# Mutating a minibinder against CutA

The target is the divalent-cation tolerance protein CutA from a Kiritimatiellaceae bacterium.

Target sequence: MAESVKPSIAWVYVTASCEEEAVRLARVMVEERLAACANVLGSVRSIYRWEGELRDEQEVAFILKTTDDRFGALEERLHMLHSYASPCILSFSASGGAEAFMKWVRGELPR

Starting binder sequence: GPRREEIELTPEQKEEKAKLALESMRDVIAEYRRGSGMTKAEVIERFRRIAKAFGDPKEARAEALAELAQ

In silico complex, binder last:
Amino acid sequence: MAESVKPSIAWVYVTASCEEEAVRLARVMVEERLAACANVLGSVRSIYRWEGELRDEQEVAFILKTTDDRFGALEERLHMLHSYASPCILSFSASGGAEAFMKWVRGELPR
Amino acid sequence: GPRREEIELTPEQKEEKAKLALESMRDVIAEYRRGSGMTKAEVIERFRRIAKAFGDPKEARAEALAELAQ
């Protein structure tokens, strides 16, 4: 029995200004081993309030799969490269998953 | 979402963003040359979006445009 609990898999949702930005950011996160893999989902229609006005724009969403203990470094790096002042970067801890997949994700990330 | 204001980036940050922009533009050129069905105008529009996303790096964009013209 392990002395410590293995870190949970984190599903990180991000939006970007265009597909080219999303793809480049996702590649950098995987290349730098901040995420094990990424899925670029495609266009989303983003509706939000900004400075008292309702905004309605097209963005591109992508998913990064990492671990909870890597999220801080991932968020910091992603924020550095992102074109937005306050980008959507949200992490969701998986309550479970296929063991082989979780083992693979953890194995792709340095400790 | 709202873009970060044109804040003076450090020289190191500008260089990194310019490198990422050029790599991204080269990916678009490669896709174009593989017969993706893109027009040259569409390639140039994608360059514009990339440049805007990565700090509007004029030298990288000029290099990509020169490579596209080859």

Every structure and binding effect described here is a computer prediction, not a measurement.

1. The first mutant puts arginine in place of Asp27, a residue in the binder's first helix that forms a salt bridge with the target's Arg24. Introduced into this binder, it is predicted to be a large setback, so the starting design remains the incumbent, the best design so far. No reliable complex emerges, probably because an attraction becomes a repulsion between two positive charges.

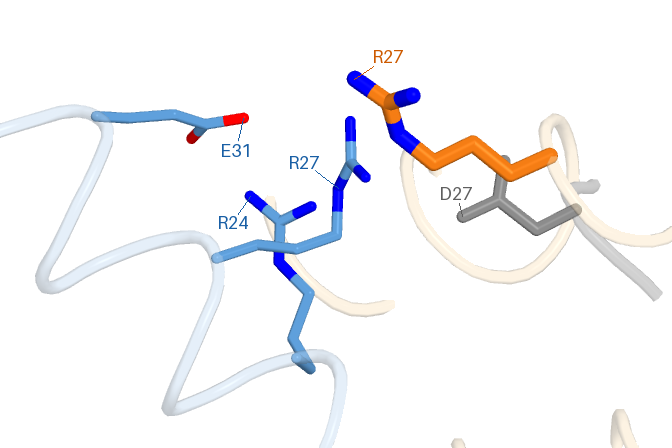
Arginine in place of Asp27 near target Arg24, Arg27 and Glu31, with the old side chain gray, the new one orange and target residues blue. These views use one predicted model apiece and draw its polar contacts as dashes; the discussion ignores those that don't recur across predictions.

2. Next come phenylalanine in place of Arg3 and alanine in place of Glu23. Arg3, in the binder's opening loop, hydrogen-bonds to the target's Ser83, while Glu23, in the first helix, pairs with the target's Arg24. On this prediction, the mutations would make binding stronger, and both enter the incumbent. Phe3 lies against target Ser17, Ser83 and Tyr84, and Ala23 only grazes Arg24. The ring's broader contact may outweigh the lost salt bridge, but neither mutation is tested alone.

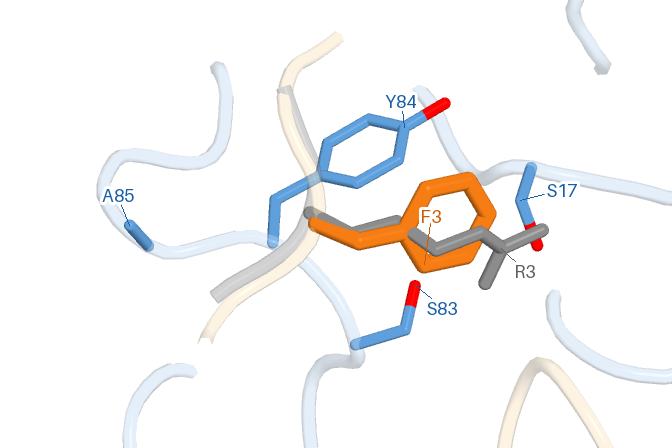
Phenylalanine in place of Arg3, with target Ser17, Ser83, Tyr84 and Ala85.

3. This mutant has glutamine in place of Glu16, a first-helix residue that forms a salt bridge with the target's Arg77, touches its Leu81 and sits near its like-charged Glu32. The mutation greatly weakens predicted binding and is dropped. The binder can no longer be placed with confidence. Glutamine keeps roughly glutamate's shape, so the missing charge is the likely cause.

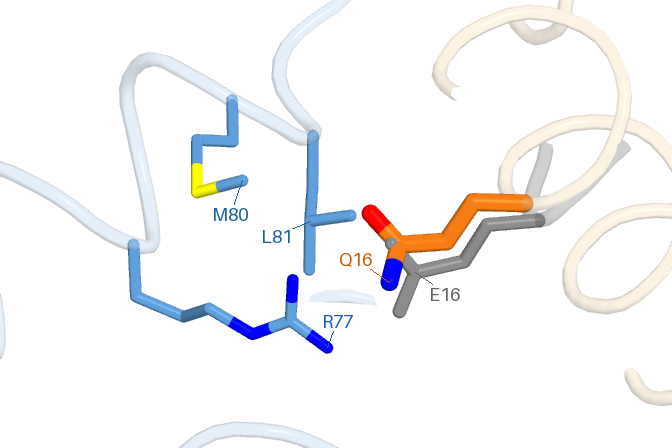
Glutamine in place of Glu16, with target Arg77, Met80 and Leu81.

4. Alanine in place of Glu16 trims that same partner of the target's Arg77 to a methyl group. In this binder, the mutation is a major predicted setback, and the incumbent stands. Again the binding mode is uncertain. Both substitutions remove the repulsion from target Glu32, which suggests that the salt bridge is worth more than that relief.

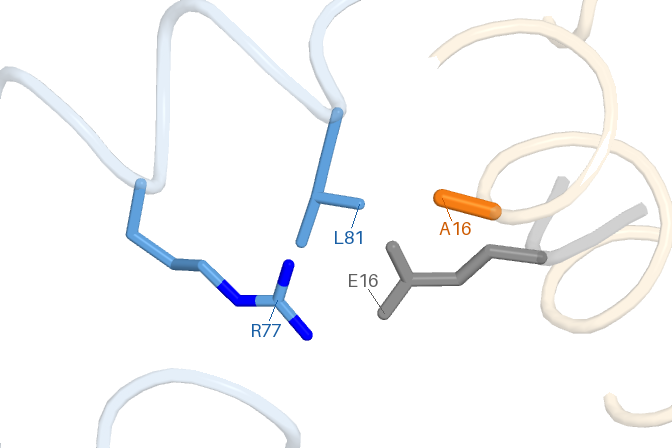
Alanine in place of Glu16, with target Arg77 and Leu81.

5. Here the binder takes tyrosine in place of Ala53 and glutamate in place of Ala69. Ala53, in the second helix, rests against the target's Glu21; Ala69, in the third, has no lasting target contact. On this prediction, the pair would make binding much weaker, and neither is kept. No dependable complex forms. Tyrosine may be too bulky where a methyl group already reaches the target, though Glu69 could contribute.

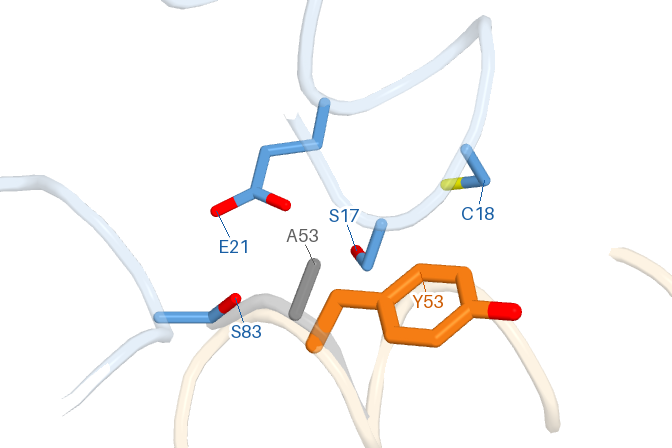
Tyrosine in place of Ala53, with target Ser17, Cys18, Glu21 and Ser83.

6. This mutant combines threonine in place of Leu20 with leucine in place of Ala53. From the first helix, Leu20 touches the target's Arg24 and Leu81, while Ala53 meets its Glu21. Together they sharply weaken predicted binding and are discarded. With the placement unresolved, lost nonpolar contact at position 20 and crowding at 53 are both plausible.

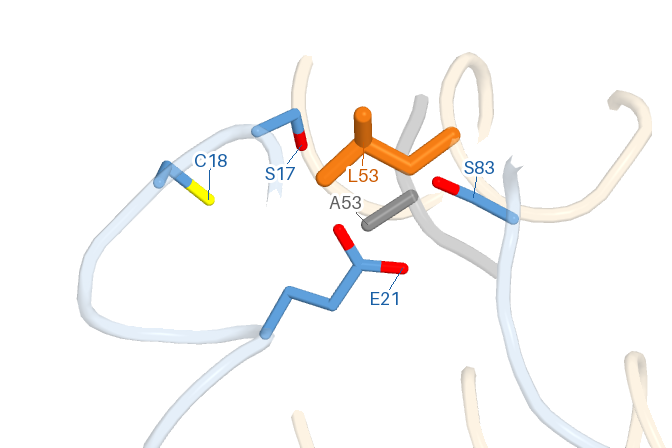
Leucine in place of Ala53, with target Ser17, Cys18, Glu21 and Ser83.

7. Glutamate in place of Phe3 exchanges the ring lying against the target's Ser17, Ser83 and Tyr84 for an acid. Introduced into this binder, it is a predicted setback, so Phe3 stays. Glu3 merely brushes target Ser83, Tyr84 and Ala85, and binder Gly1 loses a backbone hydrogen bond to target Tyr48. This patch seems to prefer a broad nonpolar face to a charged group that favors water.

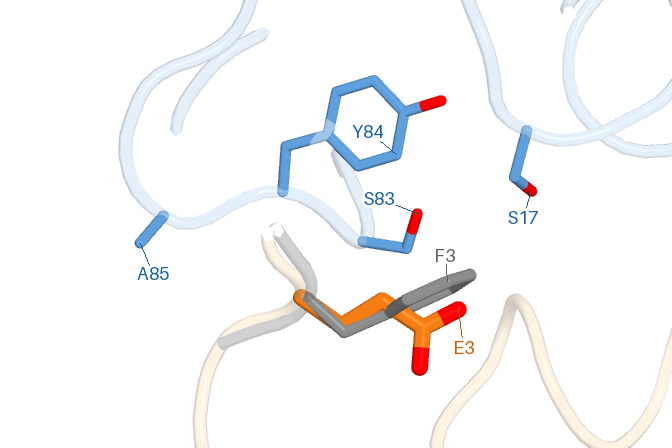
Glutamate in place of Phe3, with target Ser17, Ser83, Tyr84 and Ala85.

8. Serine in place of Leu20 alters only the side chain that contacts the target's Arg24 and Leu81. On this prediction, binding would be far weaker, and the leucine is retained. The model finds no trustworthy arrangement. Serine is small and polar, so it probably cannot cover Leu81 and the hydrocarbon stem of Arg24.

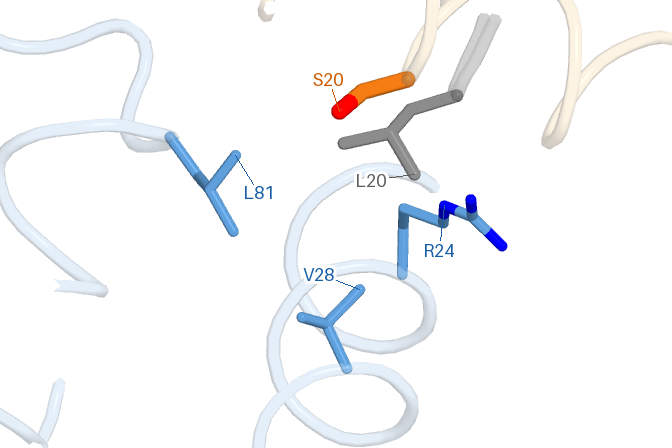
Serine in place of Leu20, with target Arg24, Val28 and Leu81.

9. The mutations are histidine in place of Arg4 and valine in place of Phe54. In the opening loop, Arg4 hydrogen-bonds to the backbone of target His79, His82 and Tyr84, pairs backbone to backbone with Ser83 and touches Ala85. In the second helix, Phe54 leans on target Glu21 and Arg24. The pair severely weakens predicted binding and is rejected. No clear binding mode survives. Histidine lacks arginine's reach and valine lacks the ring's surface, so either could be responsible.

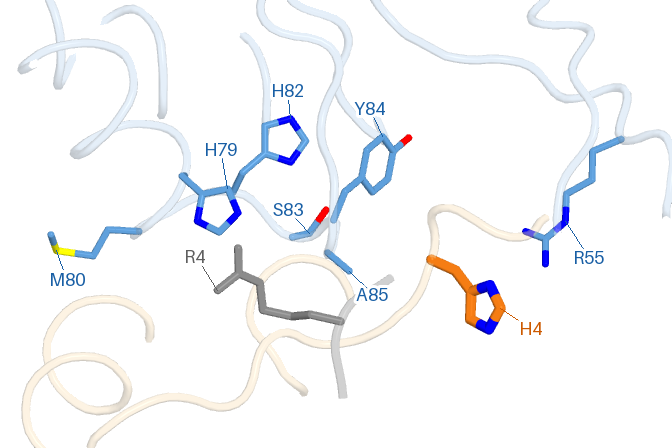
Histidine in place of Arg4, laid onto the earlier pose, with target His79, Met80, His82, Ser83, Tyr84 and Ala85.

10. Leucine in place of Glu67 changes a third-helix position with no persistent target contact. Introduced into this binder, it is a predicted improvement, and this mutant becomes the incumbent. Leu67 also stays clear of the target. Elsewhere, binder Gln13 now touches target Met80 and hydrogen-bonds to its backbone, and binder Arg4 meets target Tyr84. Binder Glu16 leaves the target's like-charged Glu32 and its Leu81. Direct contact cannot explain the gain; leucine may alter how the binder's helices settle.

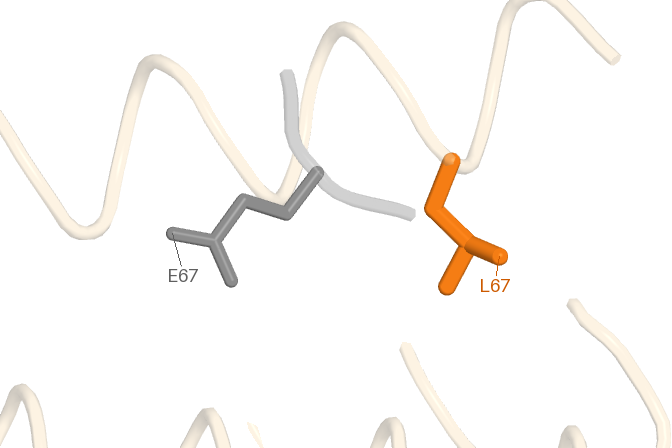
Leucine in place of Glu67, with the old binder laid onto the new pose and no target residue near enough to draw.

11. Tryptophan in place of Leu20 enlarges a side chain that now touches the target's Arg24, Val28 and Leu81. On this prediction, it would make binding much weaker, so it is not adopted. Trp20 meets the same residues, but binder Glu16 loses its salt bridge to target Arg77, and binder Gln13 and Lys17 lose packing against target Met80 and Leu81. New contacts with target Glu19 and Glu20 apparently do not compensate. The large ring probably displaces the first helix, so size seems to matter alongside hydrophobicity.

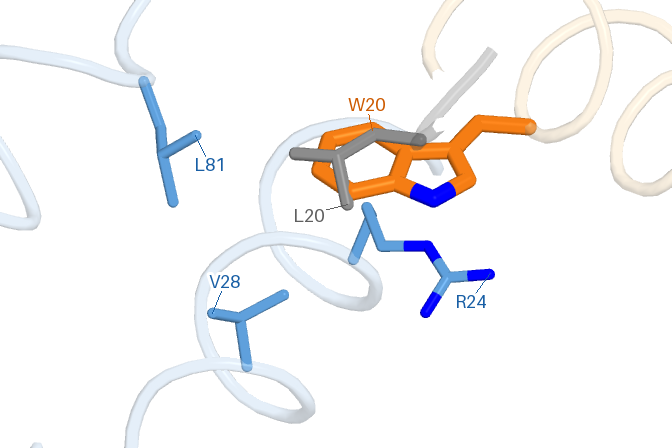
Tryptophan in place of Leu20, with target Arg24, Val28 and Leu81.

12. This mutant has lysine in place of Phe54, whose ring now contacts the target's Glu21, Arg24 and Leu25. The mutation greatly weakens predicted binding and is set aside. The complex is too uncertain to read. Lysine might seem a good partner for Glu21, but it gives up the flat nonpolar surface and brings positive charge toward Arg24, both likely costs.

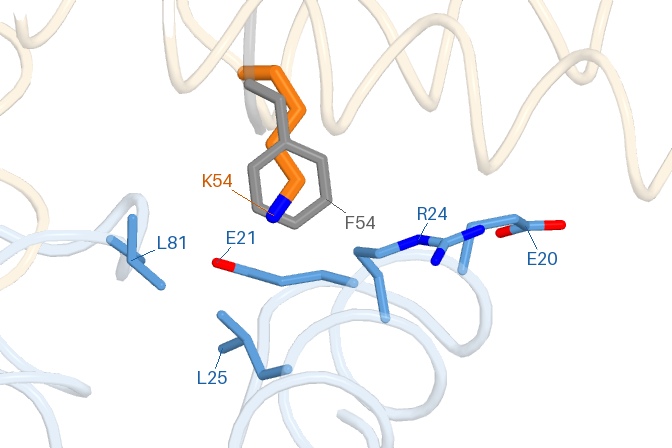
Lysine in place of Phe54, laid onto the earlier pose, with target Glu20, Glu21, Arg24, Leu25 and Leu81.

13. Valine in place of Arg49 changes a second-helix residue that touches the target's Cys18 and forms a salt bridge with its Glu20. In this binder, it is a large predicted setback, and Arg49 stays. Val49 keeps only the Cys18 contact, and the binder shifts. Its opening loop gains some packing, but Gly1 and Pro2 lose backbone hydrogen bonds to target Glu57, Tyr84 and Ala85, and binder Glu5 nears the like-charged target Glu51. The salt bridge probably helps position the whole binder.

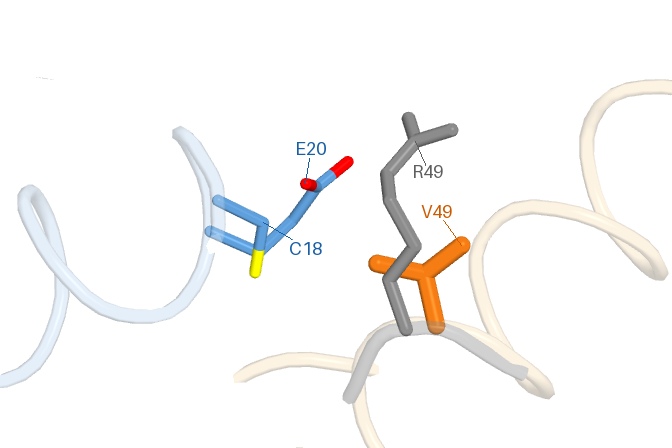
Valine in place of Arg49, with target Cys18 and Glu20.

14. The first helix takes arginine in place of Lys17 and threonine in place of Ser24. Lys17 touches the target's Leu81 and hydrogen-bonds to the backbone of Leu81 and His82; Ser24 hydrogen-bonds to the target's Arg24. On this prediction, the pair would make binding far weaker, and both are dropped. Arg17 holds only His82, while Thr24 keeps its hydrogen bond and also touches target Glu20. Binder Gln13 lets go of target Met80, and binder Glu16 again nears target Glu32. Either larger side chain may nudge the helix.

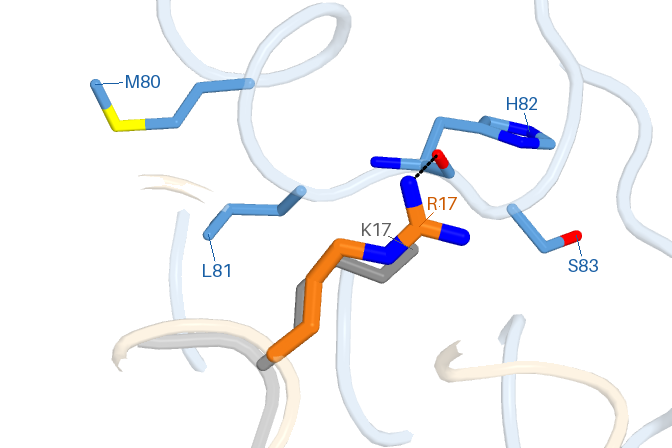
Arginine in place of Lys17, with target Met80, Leu81, His82 and Ser83.

15. This mutant carries aspartate in place of Pro2 and methionine in place of Glu12. Pro2 nestles against the target's Tyr48 and Trp50 and shares a backbone hydrogen bond with its Ala85; Glu12, in the first helix, has no steady partner on the target. The pair strongly weakens predicted binding, leaving the incumbent in place. Asp2 only skims target Tyr48, Glu59 and Tyr84, binder Gly1 and Phe3 lose contacts too, and Met12 stays off the target. Losing proline's fit against aromatic rings is the likelier cause, though it is not isolated.

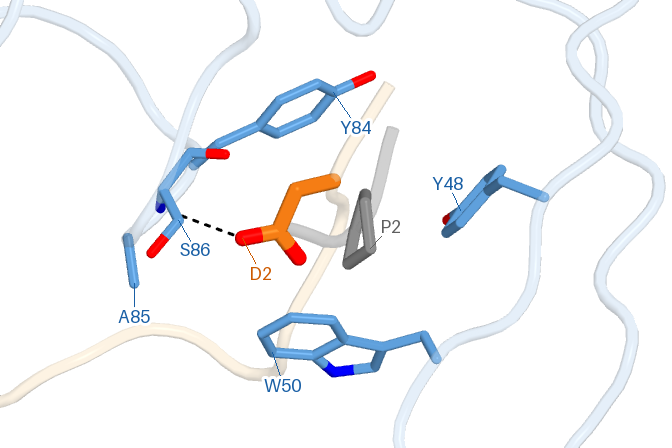
Aspartate in place of Pro2, with the old binder laid onto the new pose beside target Tyr48, Trp50, Tyr84, Ala85 and Ser86.

16. Tryptophan in place of Ser24 swaps the small hydrogen-bonding partner of the target's Arg24 for a large ring. Introduced into this binder, it is a severe predicted setback and is not kept. No convincing complex results, probably because there is too little room.

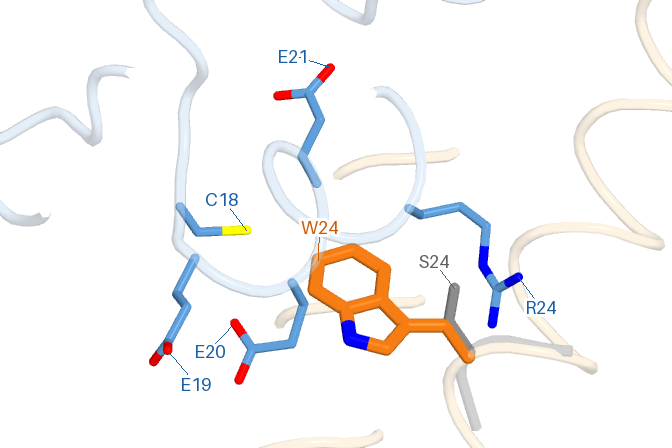
Tryptophan in place of Ser24, laid onto the earlier pose, with target Cys18, Glu19, Glu20, Glu21 and Arg24.

17. Next is phenylalanine in place of Arg46, a second-helix residue that lies along the target's Glu20 and forms a salt bridge with it. On this prediction, binding would be much weaker, so the arginine remains. The binder's position is left in doubt. A ring can offer packing but no countercharge, and Glu20 appears to need both this arginine and binder Arg49.

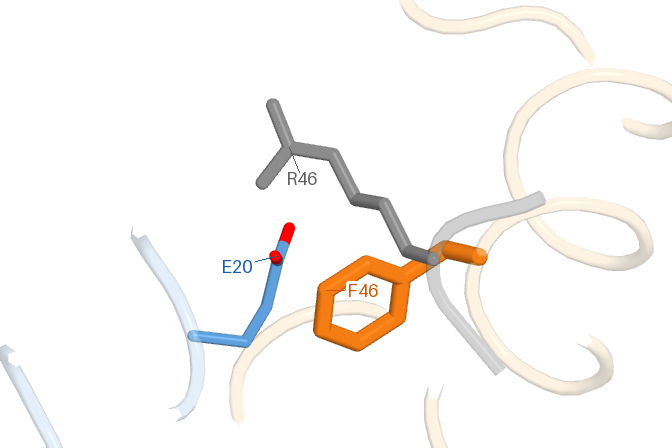
Phenylalanine in place of Arg46, laid onto the earlier pose, with target Glu20.

18. This mutant has alanine in place of Glu16 and glutamate in place of Ala53. Glu16 pairs with the target's Arg77 and now touches its Met80, while Ala53 rests on its Glu21. The mutations greatly weaken predicted binding and are discarded. No reliable placement emerges. Glu53 might repel Glu21, but Ala16 alone was already very damaging in an earlier incumbent, so the added effect is unknown.

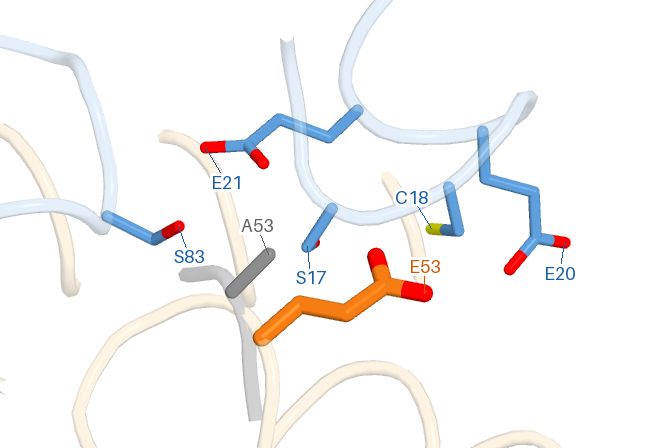
Glutamate in place of Ala53, with target Ser17, Cys18, Glu20, Glu21 and Ser83.

19. Aspartate in place of Ser24 puts a negative charge where a hydroxyl hydrogen-bonds to the target's Arg24. Introduced into this binder, it is a large predicted setback, and Ser24 stays. Asp24 does form a salt bridge with Arg24, but binder Gly1 and Pro2 lose backbone hydrogen bonds to target Glu57, Tyr84 and Ala85, and binder Glu16 approaches target Glu32. As with threonine and tryptophan, a larger side chain may disturb the fit, at a cost that one good local contact cannot repay.

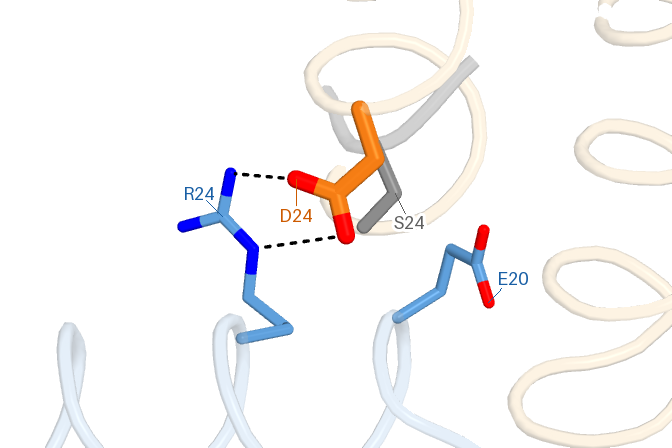
Aspartate in place of Ser24, with target Glu20 and Arg24.

The best design overall is mutant 10, with phenylalanine in place of Arg3, alanine in place of Glu23 and leucine in place of Glu67. Its interface is confidently modelled, and its predicted binding is far better than the starting design's.

Final binder sequence: GPFREEIELTPEQKEEKAKLALASMRDVIAEYRRGSGMTKAEVIERFRRIAKAFGDPKEARAEALALLAQ

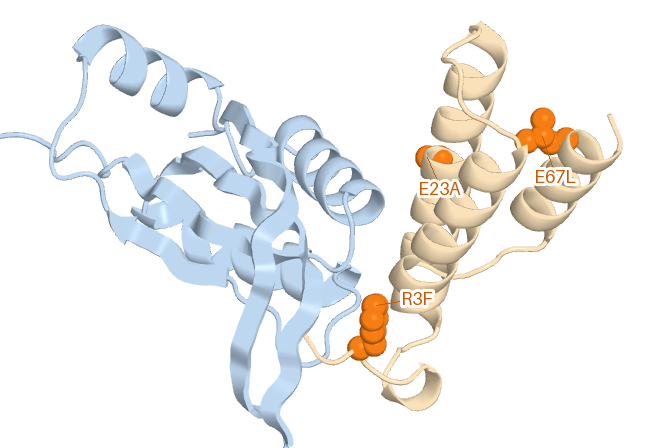
The final complex, with the target pale blue, the binder pale orange and the side chains that differ from the start as orange spheres.

Against this target, the predictions favor a binder whose charges complement three target residues: Asp27 for Arg24, Glu16 for Arg77, and Arg46 with Arg49 for Glu20. They also favor well-fitted nonpolar side chains: binder Leu20 against target Arg24, Val28 and Leu81, binder Phe54 against target Glu21, Arg24 and Leu25, and binder Phe3 against target Ser17, Ser83 and Tyr84. Binder position 24 does best as a small, neutral serine.

Tested only in paired mutants, and so less certain, are the binder's Pro2 against the target's aromatic rings, its long Arg4 and Lys17 reaching the target's backbone, and its small Ala53. Leu67 is favored despite lying off the interface. The predictions argue against neutralizing or reversing the key charges, putting charged or polar residues on the nonpolar patches, and adding bulk at positions 20, 24 and probably 53.